Nanobody substitutions against a bacterial HMA domain protein

The target was a small bacterial protein containing an HMA (heavy-metal-associated) domain. The site lay on its helices and neighbouring loops, where hydrophobic side chains sit beside several acidic ones. All structures and binding outcomes here came from computation, and none was measured.

Target sequence: MKYKVNLSGLHCKGCRNLIKLSLEEADFANVQVNPEKKTAMFETDNKPEEIKKILDKVFKDLKGYGYSNIVNDE

Starting nanobody: QVQLVESGGGLVQPGGSLRLSCAASRSIAGIHRVGWYRQAPGKERESVASHGILGKTKYADSVKGRFTISRDNAKNTVYLQMNSLKPEDTAVYYCTTLNRVTLETSWGQGTQVTVSS

The two are predicted to dock like this:
Amino acid sequence: MKYKVNLSGLHCKGCRNLIKLSLEEADFANVQVNPEKKTAMFETDNKPEEIKKILDKVFKDLKGYGYSNIVNDE
Amino acid sequence: QVQLVESGGGLVQPGGSLRLSCAASRSIAGIHRVGWYRQAPGKERESVASHGILGKTKYADSVKGRFTISRDNAKNTVYLQMNSLKPEDTAVYYCTTLNRVTLETSWGQGTQVTVSS
């Protein structure tokens, strides 16, 4: 299943790298971060409620960054 | 740059245990992935363990169940607990960090582990 989220806090060089690598370490596949649109896209077999739990934990450790609006993008 | 200093290596008998420590010169919390590599004589350097986001760990198949990576961010220290050591674990062990923002890596100078009767 393919999902998209909106990102906040992308104000620096390397923000793309940080978000992409952090999501990959959380076992999301095919992670793509678009800094201009402030979106991330990824693939997972997790259900939306599980995706939210994972993303909440990831972004808790990434001070100054946030996410919203988890959308199935298939 | 993060400077890394490994300690805790030595000579140990097969089946024994060692705990490696890696002191970092700066904070390794947040944006850093940390890990351990090793290099045996005549072999290429190989990844042993990594400690990433959410405390997730990954291990080489050859060490799974025997080695445990951990970190103490308050002390800027990474650990590798090595149990049930085998002669094939003999190598120089290196601590590493990856800065996820810059993609820069840092390496320690290594600590020798020798598993021999």

Numbering runs sequentially along each chain, not by an antibody scheme. At the start, the nanobody's Ile31 (CDR1), Arg100 and Val101 (CDR3) gathered around target Leu18. Its Arg33 and Arg100 formed salt bridges with target Glu25, and its Lys56 (CDR2) formed one with target Asp27. Each design was made from the best design so far and compared with it.

1. Gly30→Arg + Gly52→Ser made predicted binding much weaker. Gly30 in CDR1 had only grazed target Asp61, and Gly52 in CDR2 target Glu25. The variant had no reliable pose. Either glycine may have provided room or backbone flexibility, and both were kept.

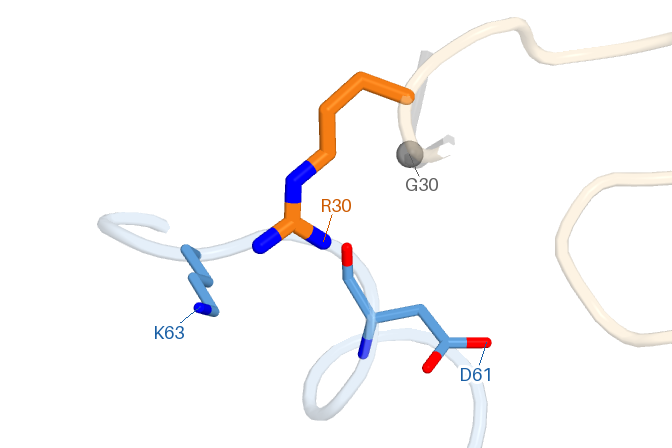
Gly30→Arg overlaid on the earlier pose near target Asp61 and Lys63, with the old side chain gray, the new one orange and target residues blue. Throughout, dashed lines are the polar contacts of just the one model drawn; the text follows the consensus of the predictions, so the two can differ.

2. Arg100→Tyr improved predicted binding and became the best design so far. Tyrosine kept the backbone-to-backbone hydrogen bond with target Leu18 and the packing against Leu18 and Leu21, but held Glu25 by a hydrogen bond instead of a salt bridge and packing. Nanobody Arg33 let go of Glu25 and Ile53 stopped packing against it, while Leu54 gained contacts with Glu25 and target Ser22. The ring probably suited the leucines, with its hydroxyl still able to serve the acid.

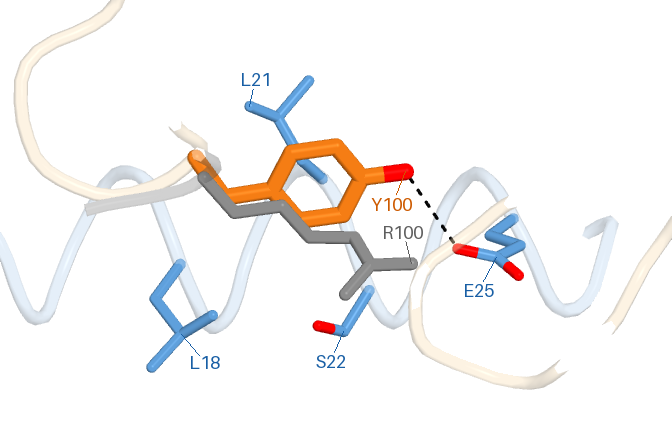
Arg100→Tyr beside target Leu18, Leu21, Ser22 and Glu25.

3. With Leu54→Tyr + Gly55→Tyr, computed binding fell sharply. Leu54 had nestled against target Ser22, Glu25, Val58 and Asp61, and both CDR2 residues had made backbone hydrogen bonds to Glu25. No dependable pose remained, perhaps because two rings overcrowded this turn. The pair was dropped.

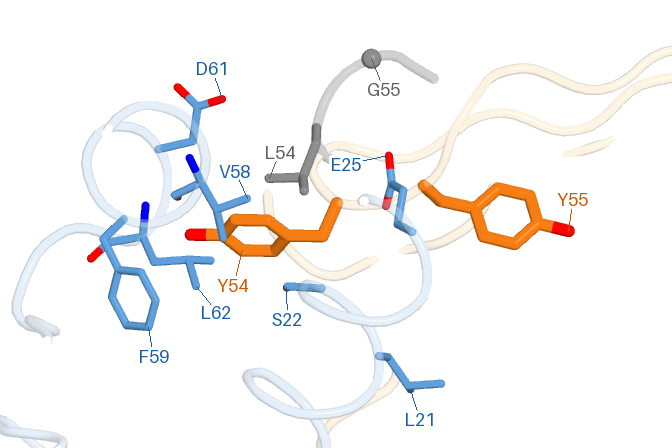
Leu54→Tyr + Gly55→Tyr overlaid on the earlier pose near target Ser22, Glu25, Val58 and Asp61.

4. Leu103→Val was expected to hurt badly and was discarded. This CDR3 leucine had rested against target Asn17, and with valine the complex could not be modelled confidently. A shorter side chain branched near the backbone may have lost reach or reshaped the loop, though one contact hardly explained so large a drop.

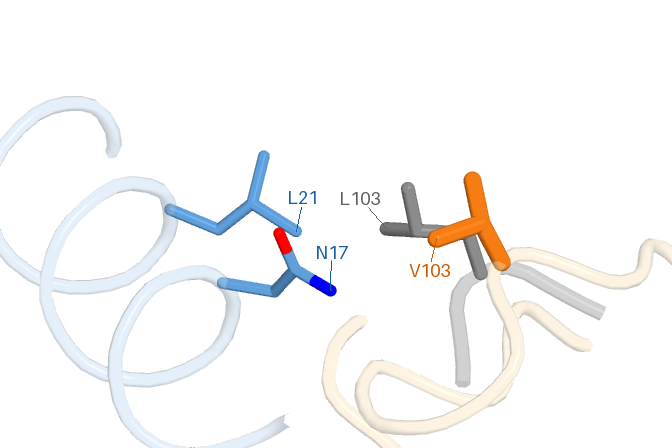
Leu103→Val overlaid on the earlier pose beside target Asn17 and Leu21.

5. Leu54→Asn was predicted to bind far worse, leaving no convincing pose. Asparagine is close to leucine in size but polar, so nonpolar packing against target Val58 and its neighbours probably mattered. Leucine stayed.

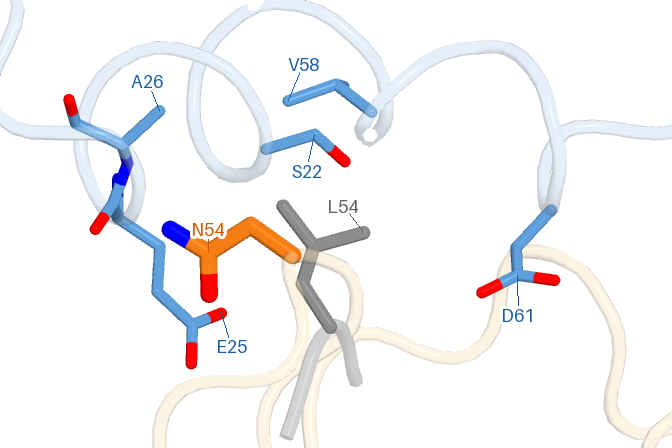
Leu54→Asn among target Ser22, Glu25, Val58 and Asp61.

6. Ile53→Pro + Tyr100→His greatly reduced predicted binding, and neither was kept. The variant's placement was uncertain. Proline lacks a backbone NH and could have disrupted the hydrogen bond from position 53 to target Glu25, while histidine offered less reach and less hydrophobic surface for target Leu18 and Leu21. Either could have been responsible.

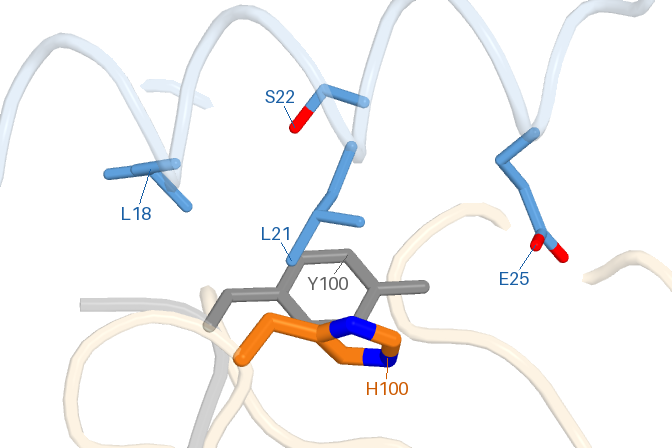
Tyr100→His beside target Leu18, Leu21 and Glu25.

7. Computed binding also went far down with Leu54→Gly, which gave no trustworthy pose and was set aside. Glycine could in principle still make the backbone hydrogen bond to target Glu25, but had nothing to pack against Ser22, Val58 or Asp61. Together with design 5, this suggested that the leucine side chain itself was needed.

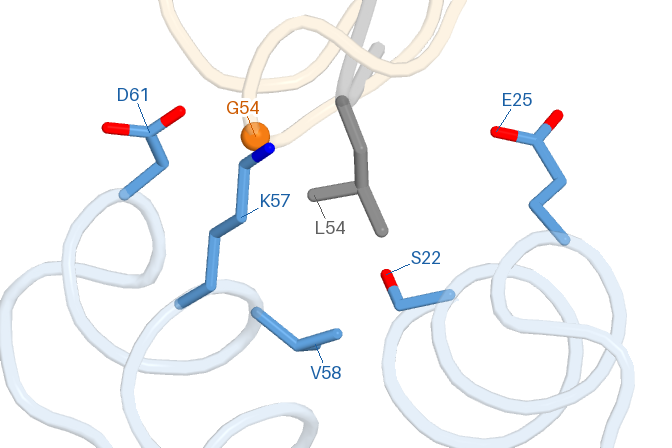
Leu54→Gly near target Ser22, Glu25, Val58 and Asp61.

8. For Lys56→Asn + Tyr100→Val, predicted binding was much weaker, and the pair was dropped. Lys56 had contacted target Glu25 and paired with Asp27, a salt bridge that neutral asparagine cannot form. Valine lacked tyrosine's length and its hydrogen-bonding group for Glu25. With no reliable pose, the two effects could not be separated.

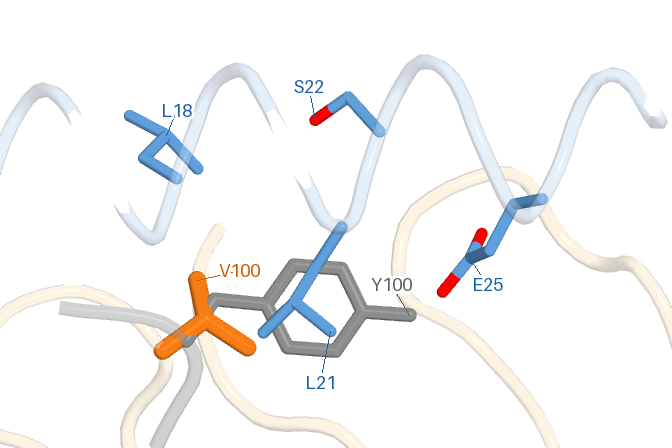
Tyr100→Val beside target Leu18, Leu21 and Glu25.

9. Tyr100→Met on its own was predicted to bind much worse, with no settled pose, so tyrosine remained. Methionine could plausibly cover target Leu18 and Leu21, but lacks a good hydrogen-bond donor for Glu25. Arginine and tyrosine both have one at the end of a long side chain, so hydrophobicity alone seemed insufficient.

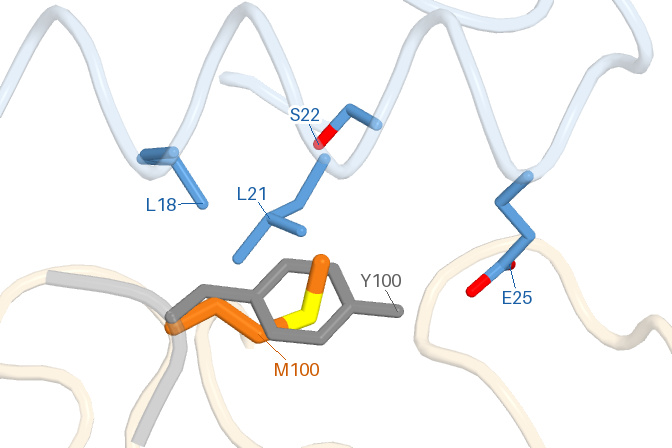
Tyr100→Met beside target Leu18, Leu21 and Glu25.

10. Gly52→Asn + Ile53→Ala sent computed binding steeply down and was not carried forward. Both CDR2 residues had lain by target Glu25, Gly52 just brushing it and Ile53 bonding through the backbone. No clear pose emerged. Added bulk at 52 or lost bulk at 53 may have unsettled the loop.

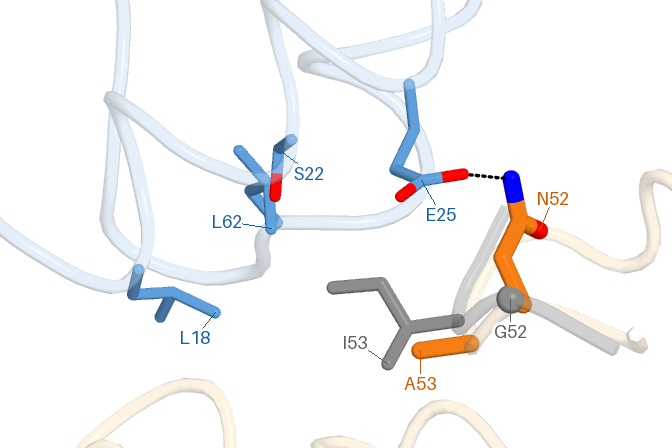
Gly52→Asn + Ile53→Ala near target Leu18, Ser22, Glu25 and Leu62.

11. Predicted binding was stronger with Ile53→Phe + Lys58→Arg, which became the best design so far. Phe53 kept the backbone hydrogen bond to target Glu25 and added packing against Leu18 and Leu62. Nanobody Lys58 had made no lasting contact, whereas Arg58 hydrogen-bonded to the backbone of target Glu24 and Glu25 and formed a salt bridge with Asp27. A ring among leucines and a guanidinium among oxygens both made chemical sense, but neither was tested alone.

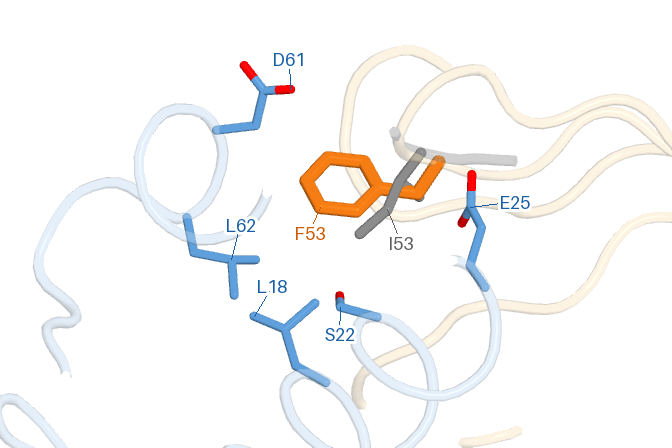
Ile53→Phe among target Leu18, Glu25, Asp61 and Leu62.

12. Ile31→Tyr was expected to help and was carried forward. Isoleucine had only skimmed target Leu18, but the longer tyrosine packed against it, while nanobody Phe53 traded its Leu18 contact for one with target Asp61. The two rings probably covered this patch more fully together.

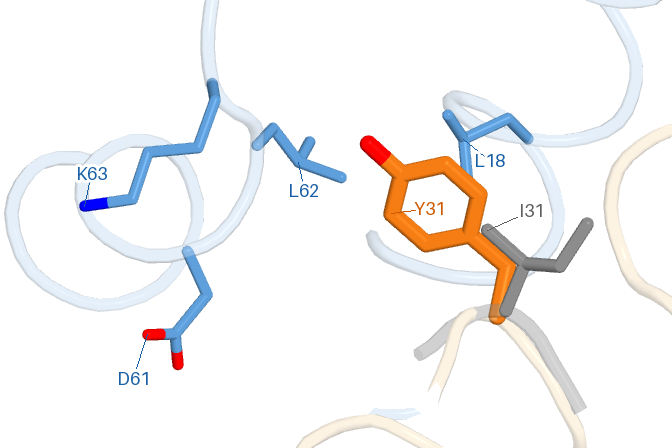
Ile31→Tyr near target Leu18, Asp61, Leu62 and Lys63.

13. Tyr100→Asn + Leu103→Val left predicted binding greatly reduced, without a credible pose, and was discarded. Asparagine can donate a hydrogen bond, but was probably too short to span target Leu18, Leu21 and Glu25 as tyrosine had. Valine in place of the leucine at target Asn17 had already been costly in design 4, so the loss could not be pinned on asparagine.

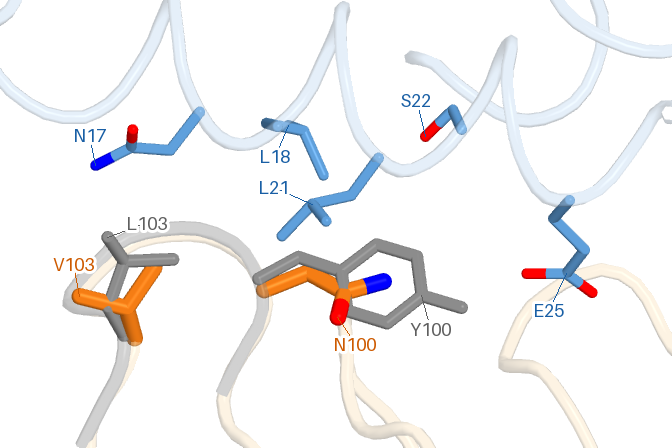
Tyr100→Asn + Leu103→Val near target Asn17, Leu18, Leu21 and Glu25.

14. With Ala29→Ser, predicted binding was essentially unchanged. Neither residue at this CDR1 position made a persistent target contact, so the added hydroxyl apparently had little to do. Alanine was retained.

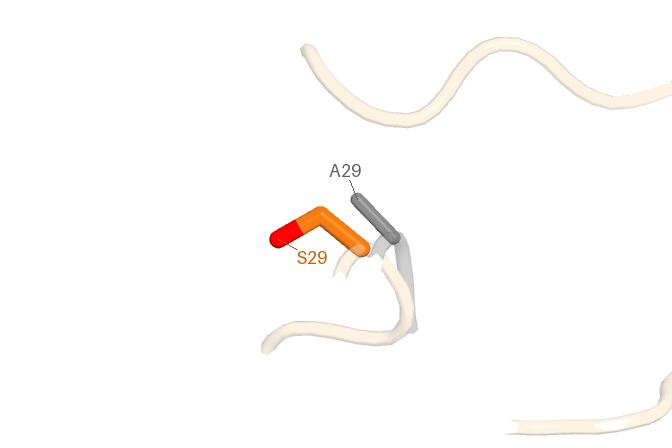
Ala29→Ser, with no target residue close enough to be drawn.

15. Computed binding went up with His32→Tyr + Val34→Met, making this the best design so far. Neither CDR1 position held a steady target contact before or after, so contacts did not explain the gain. One or both may have helped support the binding loops.

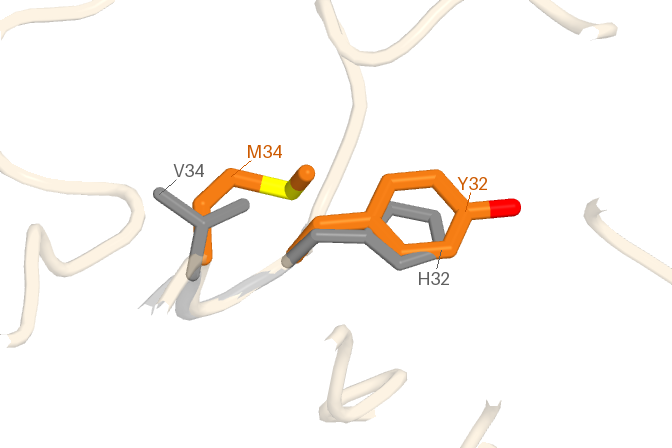
His32→Tyr + Val34→Met, with no target residue close enough to be drawn.

16. Tyr31→Trp + Val101→Ala was predicted to bind worse and was not kept. Tryptophan still packed against target Leu18. Ala101 kept valine's contact with target Gly14 and backbone hydrogen bond to Asn17, but no longer reached Leu18, and nanobody Tyr100 picked up target Ser22. Thinner coverage of Leu18 was a plausible cause, although tryptophan may have contributed.

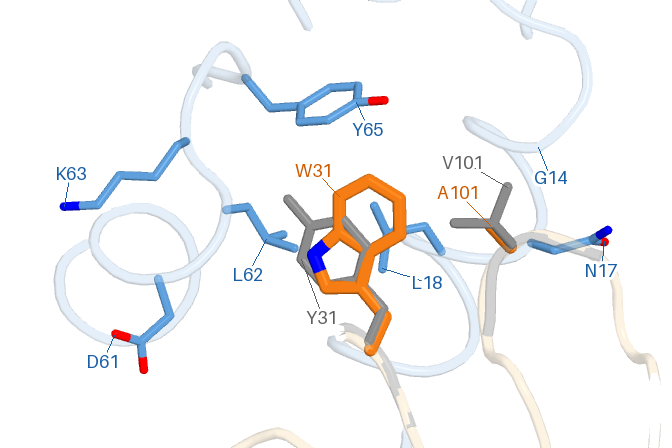
Tyr31→Trp + Val101→Ala near target Gly14, Asn17 and Leu18.

17. Gly52→Lys + Leu54→Arg made predicted binding far weaker, and both were dropped. Lys52 and nanobody Tyr100 now packed against target Glu25. Arg54 kept packing with target Val58 and Asp61, adding a salt bridge to Asp61 and a hydrogen bond to the Lys57 backbone, but lost leucine's contacts with Ser22 and Glu25. Nanobody Phe53, Gly55 and Lys56 also lost their backbone hydrogen bonds to Glu25. The new charge pairing apparently could not make up for that network.

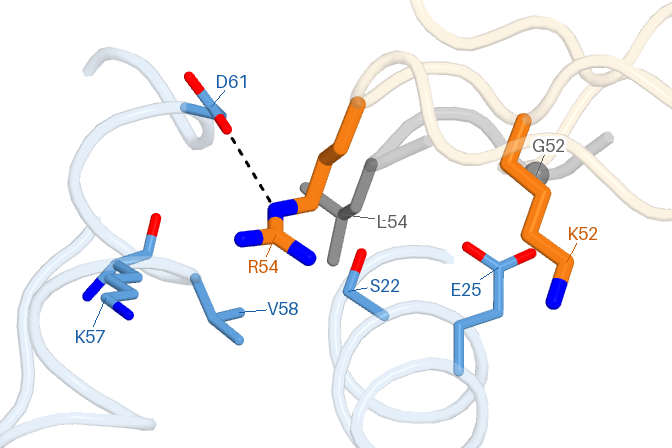
Gly52→Lys + Leu54→Arg near target Glu25, Lys57, Val58 and Asp61.

The best overall was design 15, carrying Ile31→Tyr + His32→Tyr + Val34→Met + Ile53→Phe + Lys58→Arg + Arg100→Tyr. It had a confidently modelled interface and was predicted to bind far better than the starting nanobody.

Final nanobody: QVQLVESGGGLVQPGGSLRLSCAASRSIAGYYRMGWYRQAPGKERESVASHGFLGKTRYADSVKGRFTISRDNAKNTVYLQMNSLKPEDTAVYYCTTLNYVTLETSWGQGTQVTVSS

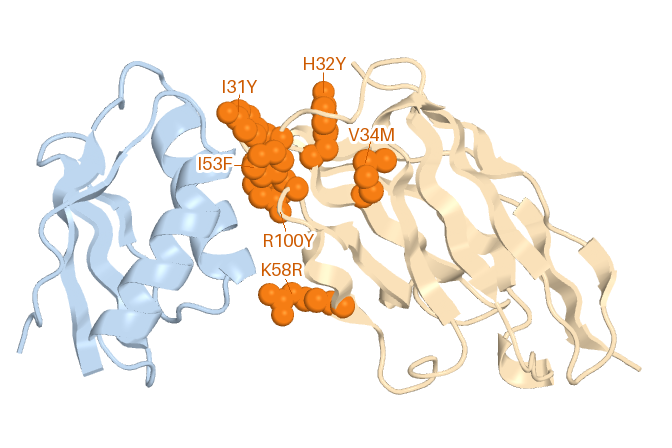
The final complex, with the target pale blue, the nanobody pale orange and side chains that differ from the start as orange spheres.

The predictions favored a binder that wrapped target Glu25 in backbone hydrogen bonds from CDR2 positions 53 to 56 and covered the nearby leucines. At nanobody position 100, they preferred tyrosine, long enough to pack against target Leu18 and Leu21 while hydrogen-bonding to Glu25. Nanobody Tyr31 and Val101 completed the cover of Leu18, and Phe53 reached target Leu62. Leucine was favored at position 54, against target Val58, and at 103, against target Asn17. Positive charge fitted at nanobody positions 56 and 58, facing target Asp27.

The predictions argued against a polar or missing side chain at 54, methionine at 100 and valine at 103. Shorter residues at 100 and replacements of the glycines at 30, 52 and 55 also fared poorly, though only in combinations. Close packing with the Glu25 network intact was favored over simply adding positive charge near the target's acids.